# Fitting a nanobody to an anti-sigma factor antagonist

This site on a bacterial anti-sigma factor antagonist poses a problem of mixed chemistry. Its helices and loops place oily side chains next to small polar groups and positive charges, and a binder has to accommodate them all on one surface.

Target sequence: MELRTTLNDTEMTIALSGELNTLTSPKLAAEIAAHIERINSLIMDFKECDYVSSAGIRVLLSTFKTLKKKQGNMQLINIGENFKEVLDATGLDAVFGLI

Starting nanobody (VHH): QVQLVESGGGLVQPGGSLRLSCAASGFDFSKYFMNWVRQPPGKGLEWVSGIDKIGFIQTYADSVEGRFTIIRDNDKKMVYLQMTSLKTEDTAVYYCAKDKAWGFEFYDGDGGIYSEGQGTQVTVSS

The predicted pose of the binder on its target:
């Protein structure tokens, strides 16, 4: 899995390429942790990442909570059909503001 | 009529373990997030743990992470809380609660944390 990080002022965008699974989720968590204190907005781009495991979703939820506590925001964009099915089934689409 | 019946509490020593159970009826269990909340003596309700509609994601308050495990069984309409390494600070009445939008974990005073059942007492004391 590859991460491409772009930072513009206090807004960070992470484009994910590959699978977000148990093996790759720590890489995402580390990239977010390196920047989280200086940003208030995070955009996660799933255009090239349609597989997200429970480990991956836990990283996304933890990040969402951290940003919400500091009155920031997190957006998930370009969600593929497989990931969308997981979000619908768990009810987490409502948590992430997608519905 | 919605019913949530908690059980499995008791008196244990610090470092001990308990498993709490919650039997649900009267609503479409599989369409709700489920939570454990607790009320320590003389205090308000605090959120402990949550689980999504299908049991894919579990979340925990910082104070219990690594010690407690939430489990659900949609076929039996049950929620469990496996507690280990119990501390005196875990002494409370424990309640399960349903949540349509997973608001308990992200509580900020809007709508509040609430309980629906009678709860089960957990006492951790030497």
């Amino acid at each position: 899995m590859e991460l491409r990080t772009t930072l513009n002022d206090t807004e960070m965008t992470i484009a994910l390429s590959g699978e977000l699974n148990t093996l790759t989720s720590p890489k995402l968590a580390a990239e977010i942790a390196a920047h989280i204190e200086r940003i208030n907005s995070l955009i996660m781009d799933f255009k090239e990442c349609d597989y997200v495991s429970s480990a991956g979703i836990r990283v996304l939820l933890s990040t969402f909570k951290t940003l919400k506590k500091k009155q920031g925001n997190m957006q998930l964009i370009n969600i593929g059909e497989n990931f969308k099915e997981v979000l619908d089934a768990t009810g987490l689409d409502a948590v992430f503001g997608l519905i | 009529q919605v019913q949530l019946v908690e059980s499995g509490g008791g008196l244990v020593q610090p470092g001990g373990s308990l498993r709490l159970s919650c039997a649900a009826s009267g609503f479409d269990f599989s369409k709700y997030f489920m939570n454990w909340v607790r009320q320590p003596p003389g205090k308000g309700l605090e959120w402990v743990s949550g689980i999504d509609k299908i049991g894919f994601i579990q979340t925990y308050a910082d104070s219990v992470e690594g010690r407690f495990t939430i489990i659900r069984d949609n076929d039996k309409k049950m929620v469990y809380l496996q507690m280990t390494s119990l501390k005196t600070e875990d002494t409370a009445v424990y309640y399960c609660a349903k949540d349509k939008a997973w608001g308990f974990e992200f509580y900020d005073g809007d709508g509040g944390i609430y309980s629906e059942g009678q709860g089960t007492q957990v006492t951790v004391s030497s």

Every structure and binding effect here is computed, and none is measured. Numbering runs sequentially along each chain instead of following an antibody scheme. Each step mutates the binder and compares the result with the baseline, the best design so far.

## The aromatic side chains and their neighbours

Problem 1: Is binding impaired by threonine in place of Lys53 and tyrosine in place of Phe106?

Solution: Yes, predicted binding is impaired. In the baseline, Lys53 only grazes the target, while Phe106 rests against target Leu61, Phe64, Lys65 and Val95. A hydroxyl may suit that oily patch poorly, but the variant has no reliable modelled position, and either mutation could be responsible.

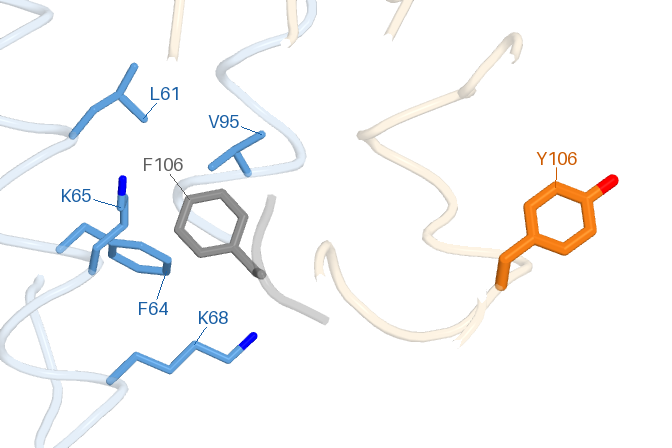
Tyrosine (orange) in place of Phe106 (gray), overlaid on the earlier pose, with target Leu61, Phe64, Lys65 and Val95 in blue. These views use one predicted model apiece and draw its polar contacts as dashes; the text counts only contacts that most of the models share.

Problem 2: Is leucine in place of Lys53, with alanine in place of Phe106, harmful or helpful to the complex?

Solution: Neither; the prediction is roughly neutral, so the baseline stays. Leu53 nestles against target Thr90 and Gly91 and forms a backbone-to-backbone hydrogen bond with Thr90. Ala106, however, loses the ring's contacts, and binder Glu105 loses its salt bridge to target Lys65. Gains and losses may cancel.

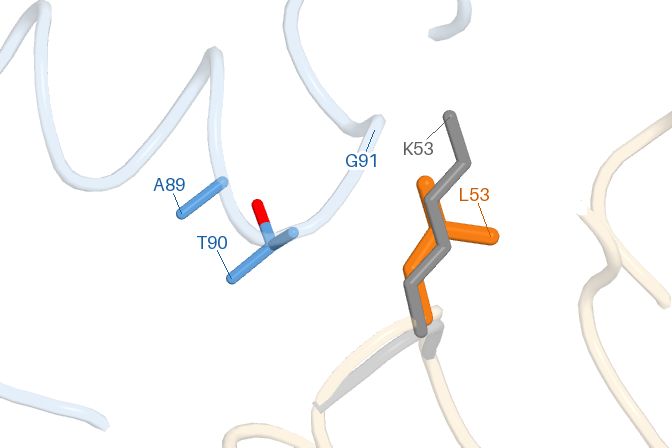
Leucine in place of Lys53, beside target Ala89, Thr90 and Gly91.

Problem 3: Should you prioritize a binder with phenylalanine in place of Ile57 and alanine in place of Phe106?

Solution: No, predicted binding falls. The baseline's Ile57 touches target Ser54 and Ile57. Enlarging it while removing the ring at 106 may upset two contact areas, though the modelled complex is too uncertain to tell.

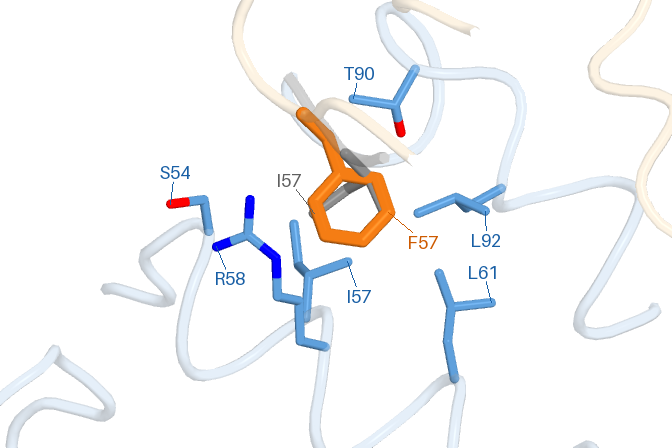
Phenylalanine in place of binder Ile57, near target Ser54, Ile57, Arg58 and Leu61.

Problem 4: Do histidine in place of Asp52, leucine in place of Ile54 and phenylalanine in place of Thr59 disrupt association?

Solution: Yes, predicted association is severely disrupted. Originally, Asp52 meets target Thr90, Ile54 covers target Ala89 and Thr90, and Thr59 skims target Leu61. Larger or reshaped side chains may crowd this region, but no dependable arrangement emerges to confirm it.

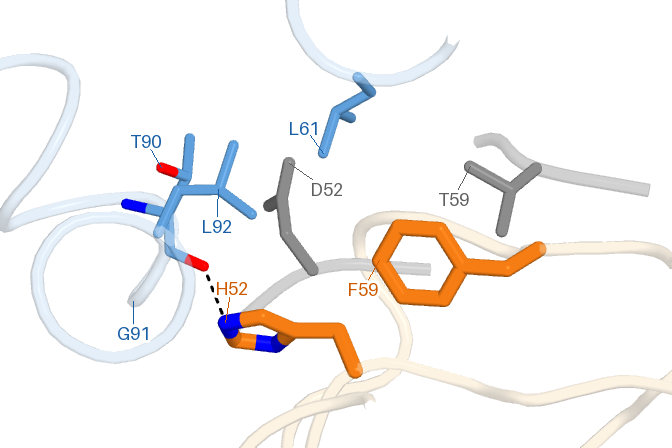
Histidine in place of Asp52 and phenylalanine in place of Thr59, with target Leu61, Thr90, Gly91 and Leu92.

Problem 5: With leucine in place of Phe33, glutamine in place of Lys53 and glycine in place of Trp102, does the nanobody bind more or less avidly?

Solution: Far less avidly, the prediction suggests. Two rings disappear: Phe33 from target Gly91, and Trp102 from target Leu61, Leu92 and Val95. The variant cannot be placed with confidence, and the three effects cannot be separated.

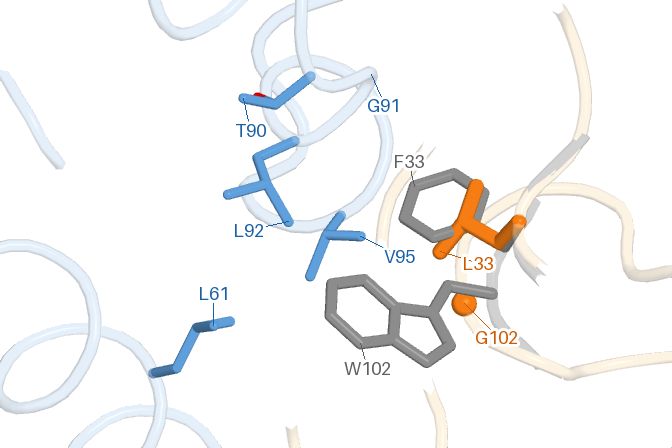
Glycine in place of Trp102 and leucine in place of Phe33, overlaid on the earlier pose near target Leu61, Gly91, Leu92 and Val95.

Problem 6: Would you expect leucine in place of Lys53, aspartate in place of Gln58 and glycine in place of Trp102 to help engagement?

Solution: Yes, they are predicted to help greatly, and all three enter the baseline. Leu53 again makes its backbone hydrogen bond to target Thr90. Where Gln58 hardly reaches target Arg58, Asp58 forms a salt bridge and a hydrogen bond involving the backbone. Binder Phe33 also gains target Val95. These gains plausibly outweigh losing the tryptophan's packing and the Glu105 salt bridge, though no single mutation can claim the credit.

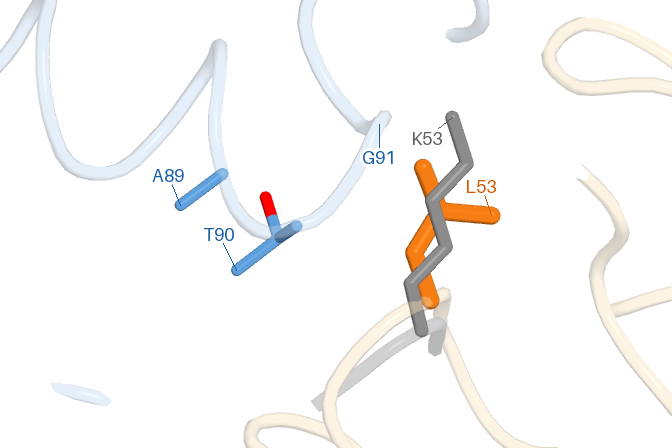
Leucine in place of Lys53, alongside target Ala89, Thr90 and Gly91.

## Around target Thr90 and Lys68

Problem 7: Is binding impaired by leucine in place of Asp52?

Solution: Yes, predicted binding is badly impaired. Asp52 sits against target Thr90, while the leucine variant finds no convincing placement. Together with step 4, this suggests a need for a small, polar side chain here.

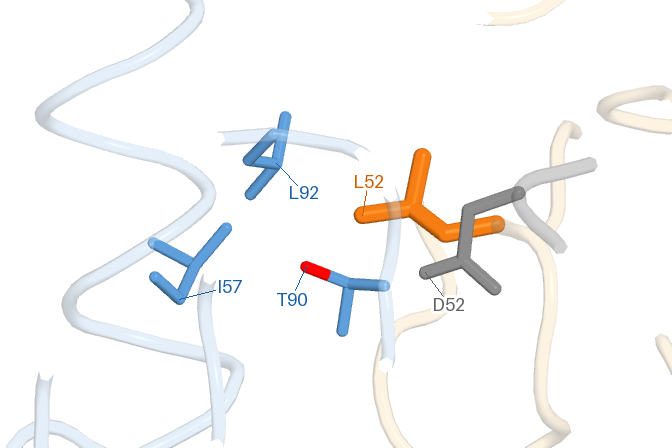
Leucine in place of Asp52, near target Ile57, Thr90 and Leu92.

Problem 8: Is leucine in place of Phe104 harmful or helpful?

Solution: Neither; computed binding is about the same, and the mutation is not kept. Phe104 has no lasting contact, whereas Leu104 reaches target Lys68. Binder Phe106 and Asp108 also gain contacts, so more touching need not mean a better design.

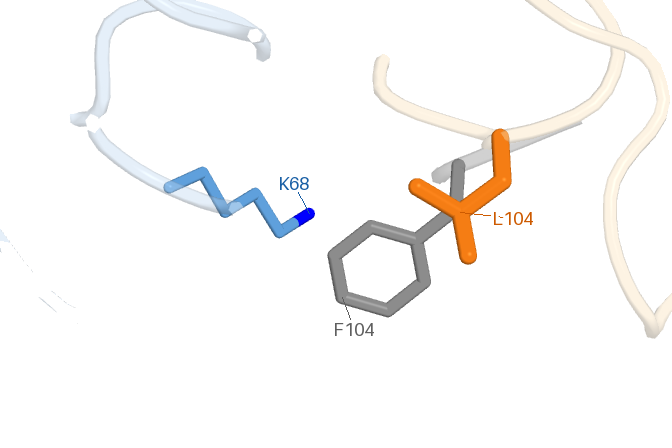
Leucine in place of Phe104, beside target Lys68.

Problem 9: Should you prioritize glutamine in place of Ile54?

Solution: No, predicted binding falls sharply. Isoleucine covers target Ala89 and Thr90, but glutamine retains only Ala89. A branched hydrocarbon probably fits their methyl groups better than a flexible amide does.

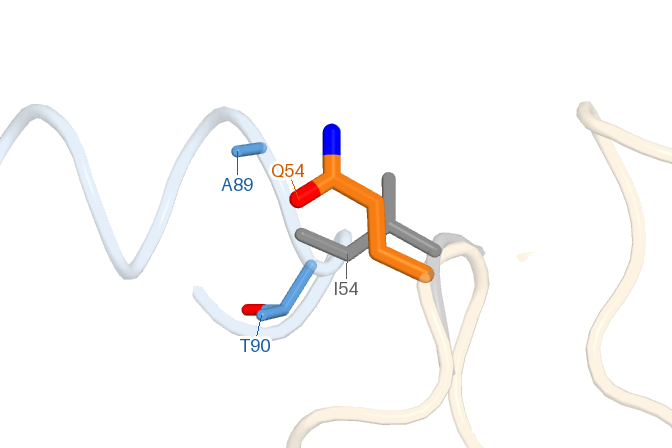
Glutamine in place of Ile54, with target Ala89 and Thr90.

Problem 10: Do valine in place of Phe33, serine in place of Leu53 and tyrosine in place of Phe104 disrupt association?

Solution: Yes, modelled association suffers heavily. In the baseline, Phe33 and Leu53 together cover target Thr90, Gly91 and Val95. Shrinking both may strip away that cover, although there is no trustworthy structure to check.

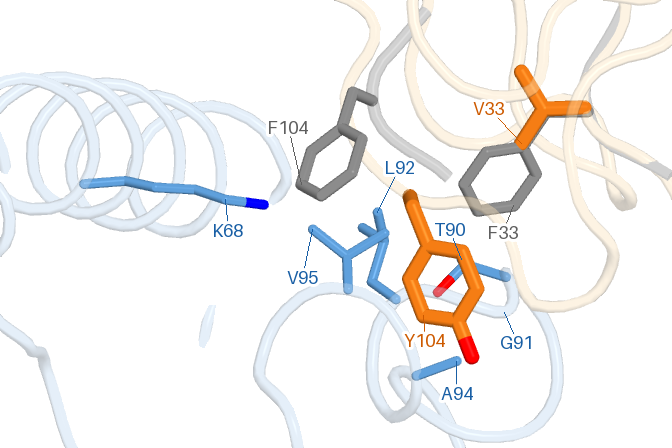
Tyrosine in place of Phe104 and valine in place of Phe33, overlaid on the earlier pose near target Lys68, Gly91 and Val95.

## Target Arg58 and the helical face

Problem 11: With tyrosine in place of Ile54, glutamate in place of Asp58 and glutamate in place of Tyr107, is binding more or less avid?

Solution: Much less avid, by prediction. All three positions make contacts in the baseline, with Tyr107 lying on target Leu61 and Lys65 and making a backbone hydrogen bond to the latter. Bulk at 54, length at 58 or charge at 107 could each interfere; the new geometry is unresolved.

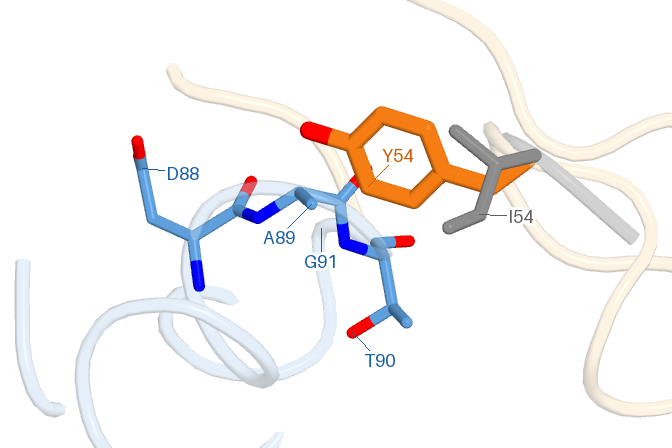
Tyrosine in place of Ile54, overlaid on the earlier pose beside target Asp88, Ala89, Thr90 and Gly91.

Problem 12: Would you expect threonine in place of Asp58 to help engagement?

Solution: No, it is expected to hinder it. The salt bridge and hydrogen bond to target Arg58 give way to a glancing touch, and binder Ile57 loses that arginine too. This lone mutation supports a role for negative charge at 58.

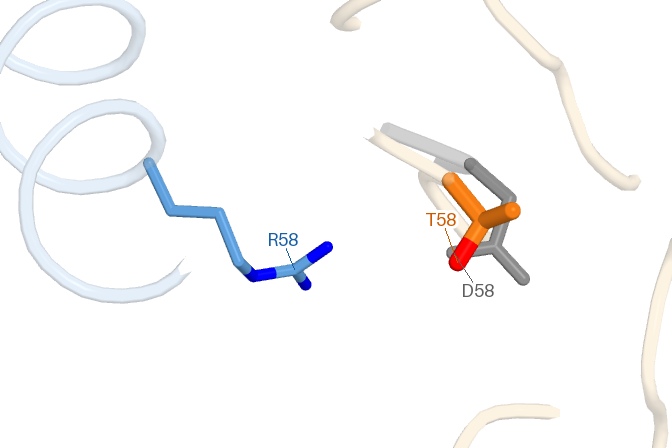
Threonine in place of binder Asp58, facing target Arg58.

Problem 13: Is binding impaired by threonine in place of Asp58, phenylalanine in place of Tyr107 and isoleucine in place of Tyr114?

Solution: No, predicted binding is preserved, and the baseline stands. The salt bridge disappears again, Phe107 keeps only its packing against target Lys65, and position 114 stays off the interface. Binder Phe33 gains target Thr90, but the contacts do not clearly explain what offsets the losses.

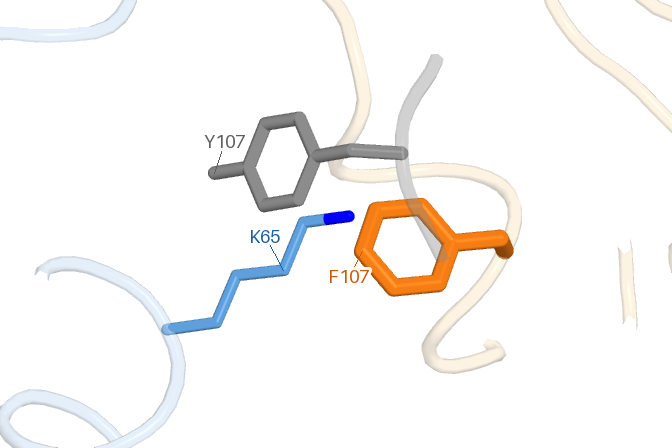
Phenylalanine in place of Tyr107 near target Lys65, with the old binder overlaid on the new pose.

Problem 14: Is methionine in place of Phe104, with glutamate in place of Asp110, harmful or helpful?

Solution: Helpful, according to the prediction, and both join the baseline. Neither position holds a steady target contact before or after, so contacts leave this gain unexplained.

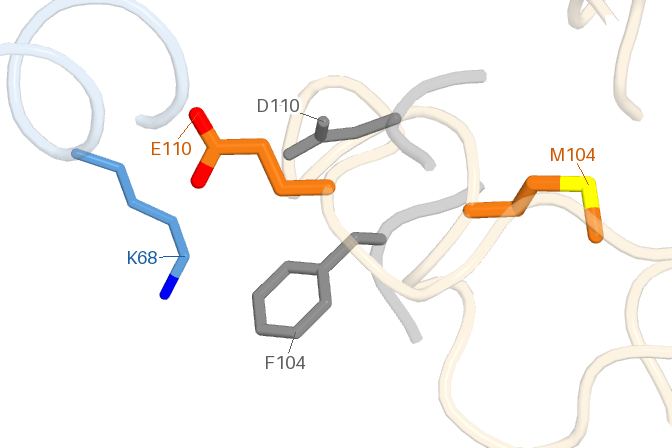
Methionine in place of Phe104 and glutamate in place of Asp110, with target Lys68.

Problem 15: Should you prioritize phenylalanine in place of Ile57 on its own?

Solution: No, computed binding drops steeply. The ring keeps isoleucine's contacts with target Ser54, Ile57 and Arg58 and adds Leu61, so lost contact is not the explanation. Its shape may fit poorly, which would agree with step 3.

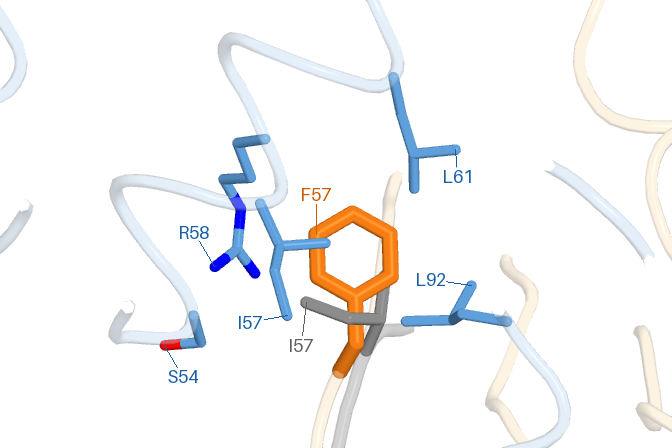
Phenylalanine in place of binder Ile57, among target Ser54, Ile57, Arg58, Leu61 and Leu92.

Problem 16: Do valine in place of Phe56 and phenylalanine in place of Tyr107 disrupt association?

Solution: Yes, predicted association weakens. Phe56 spans target Ser53, Ser54, Ile57, Val86 and Thr90, while valine reaches only Thr90. That shrinking footprint is a likely cause, but position 107 also shifts, from target Lys68 to Leu61 and Val95.

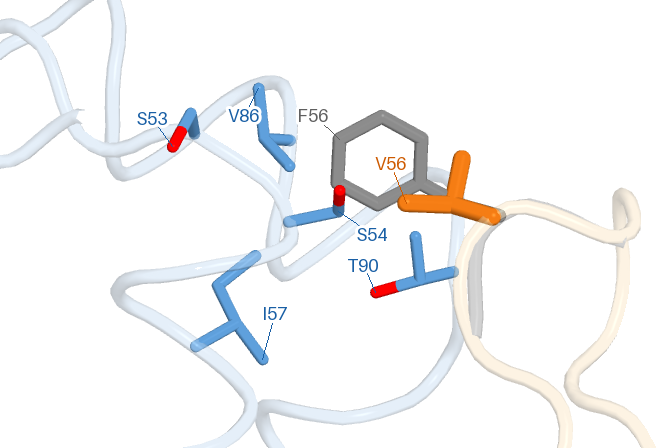
Valine in place of Phe56, with target Ser53, Ser54, Ile57, Val86 and Thr90.

## The patch around target Lys65

Problem 17: With glutamate in place of Phe106, does the nanobody bind more or less avidly?

Solution: Far less avidly, in the model. This baseline's Phe106 lies on target Leu61, Leu92 and Val95, whereas glutamate makes no stable contact. A carboxylate probably prefers water to that oily surface.

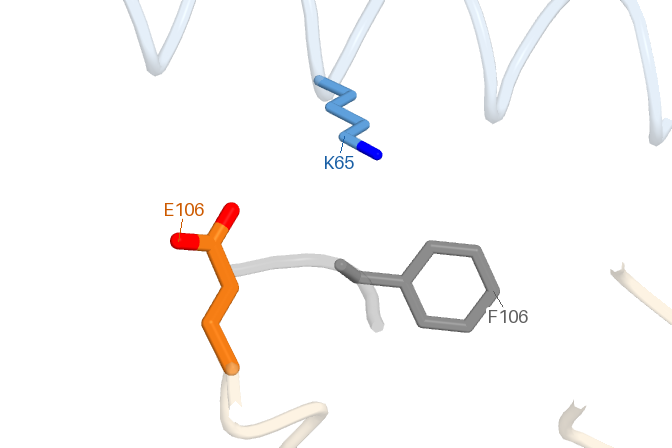
Glutamate in place of Phe106 near target Lys65, with the old binder overlaid on the new pose.

Problem 18: Would you expect leucine in place of Asp108 to help engagement?

Solution: Yes, it is predicted to help, and it enters the baseline. Leucine gives up a salt bridge to target Lys65 but lies against both that lysine and target Phe64. Binder Tyr107 regains its packing and backbone hydrogen bond with Lys65, and binder Glu110 pairs with target Lys68, although binder Ile57 slips off target Arg58. Lysine's long hydrocarbon stem may explain why an oily partner works here.

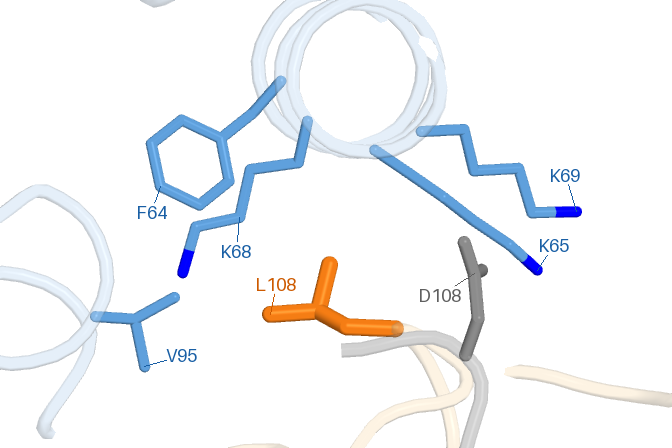
Leucine in place of Asp108, near target Phe64, Lys65 and Lys68.

Problem 19: Is binding impaired by threonine in place of Asp58, leucine in place of Met104 and phenylalanine in place of Tyr107?

Solution: Yes, predicted binding is greatly impaired. Met104 by now rests on target Leu61 and Val95, but Leu104 and Phe107 only brush the target. Thr58 keeps the hydrogen bond to target Arg58 without the salt bridge, and binder Glu110 loses target Lys68. The damage may be cumulative.

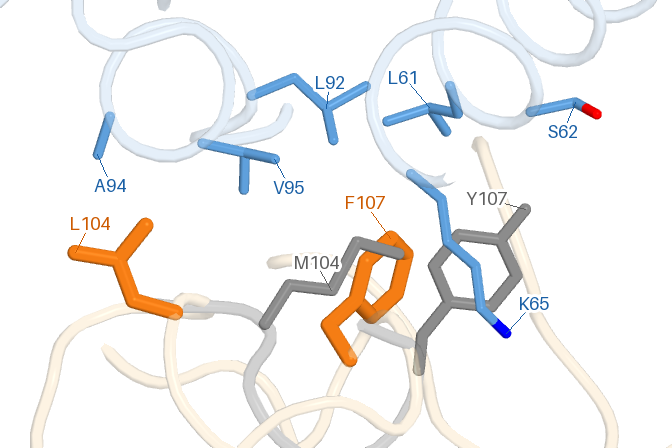
Phenylalanine in place of Tyr107 and leucine in place of Met104, with target Leu61, Lys65, Leu92, Ala94 and Val95.

## What the whole interface favors

The best design comes from step 18 and carries Leu53, Asp58, Gly102, Met104, Leu108 and Glu110. It is predicted to bind far better than the start, with a confidently modelled interface.

Final sequence: QVQLVESGGGLVQPGGSLRLSCAASGFDFSKYFMNWVRQPPGKGLEWVSGIDLIGFIDTYADSVEGRFTIIRDNDKKMVYLQMTSLKTEDTAVYYCAKDKAGGMEFYLGEGGIYSEGQGTQVTVSS

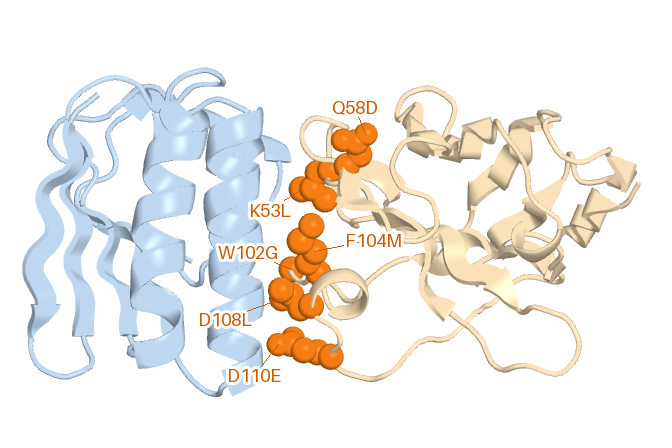
The final complex, with the target pale blue, the binder pale orange and side chains that differ from the start as orange spheres.

Around target Ala89 to Gly91, the predictions favor a close fit from the binder: aromatic Phe33, compact Asp52, and aliphatic Leu53 and Ile54. Next door, they favor a broad ring at binder position 56, isoleucine at 57 and aspartate at 58 to pair with target Arg58.

Across target Leu61, Phe64, Lys65 and Val95, they favor hydrophobic cover from binder Met104, Tyr107 and Leu108, with Glu110 meeting target Lys68. Binder Phe106 is retained, though it is not among the final design's main contacts.

The predictions argue against leucine at 52, glutamine at 54, phenylalanine at 57 and glutamate at 106, each very costly alone, and against threonine at 58. Overall, they favor matching shape and local chemistry over simply adding contacts.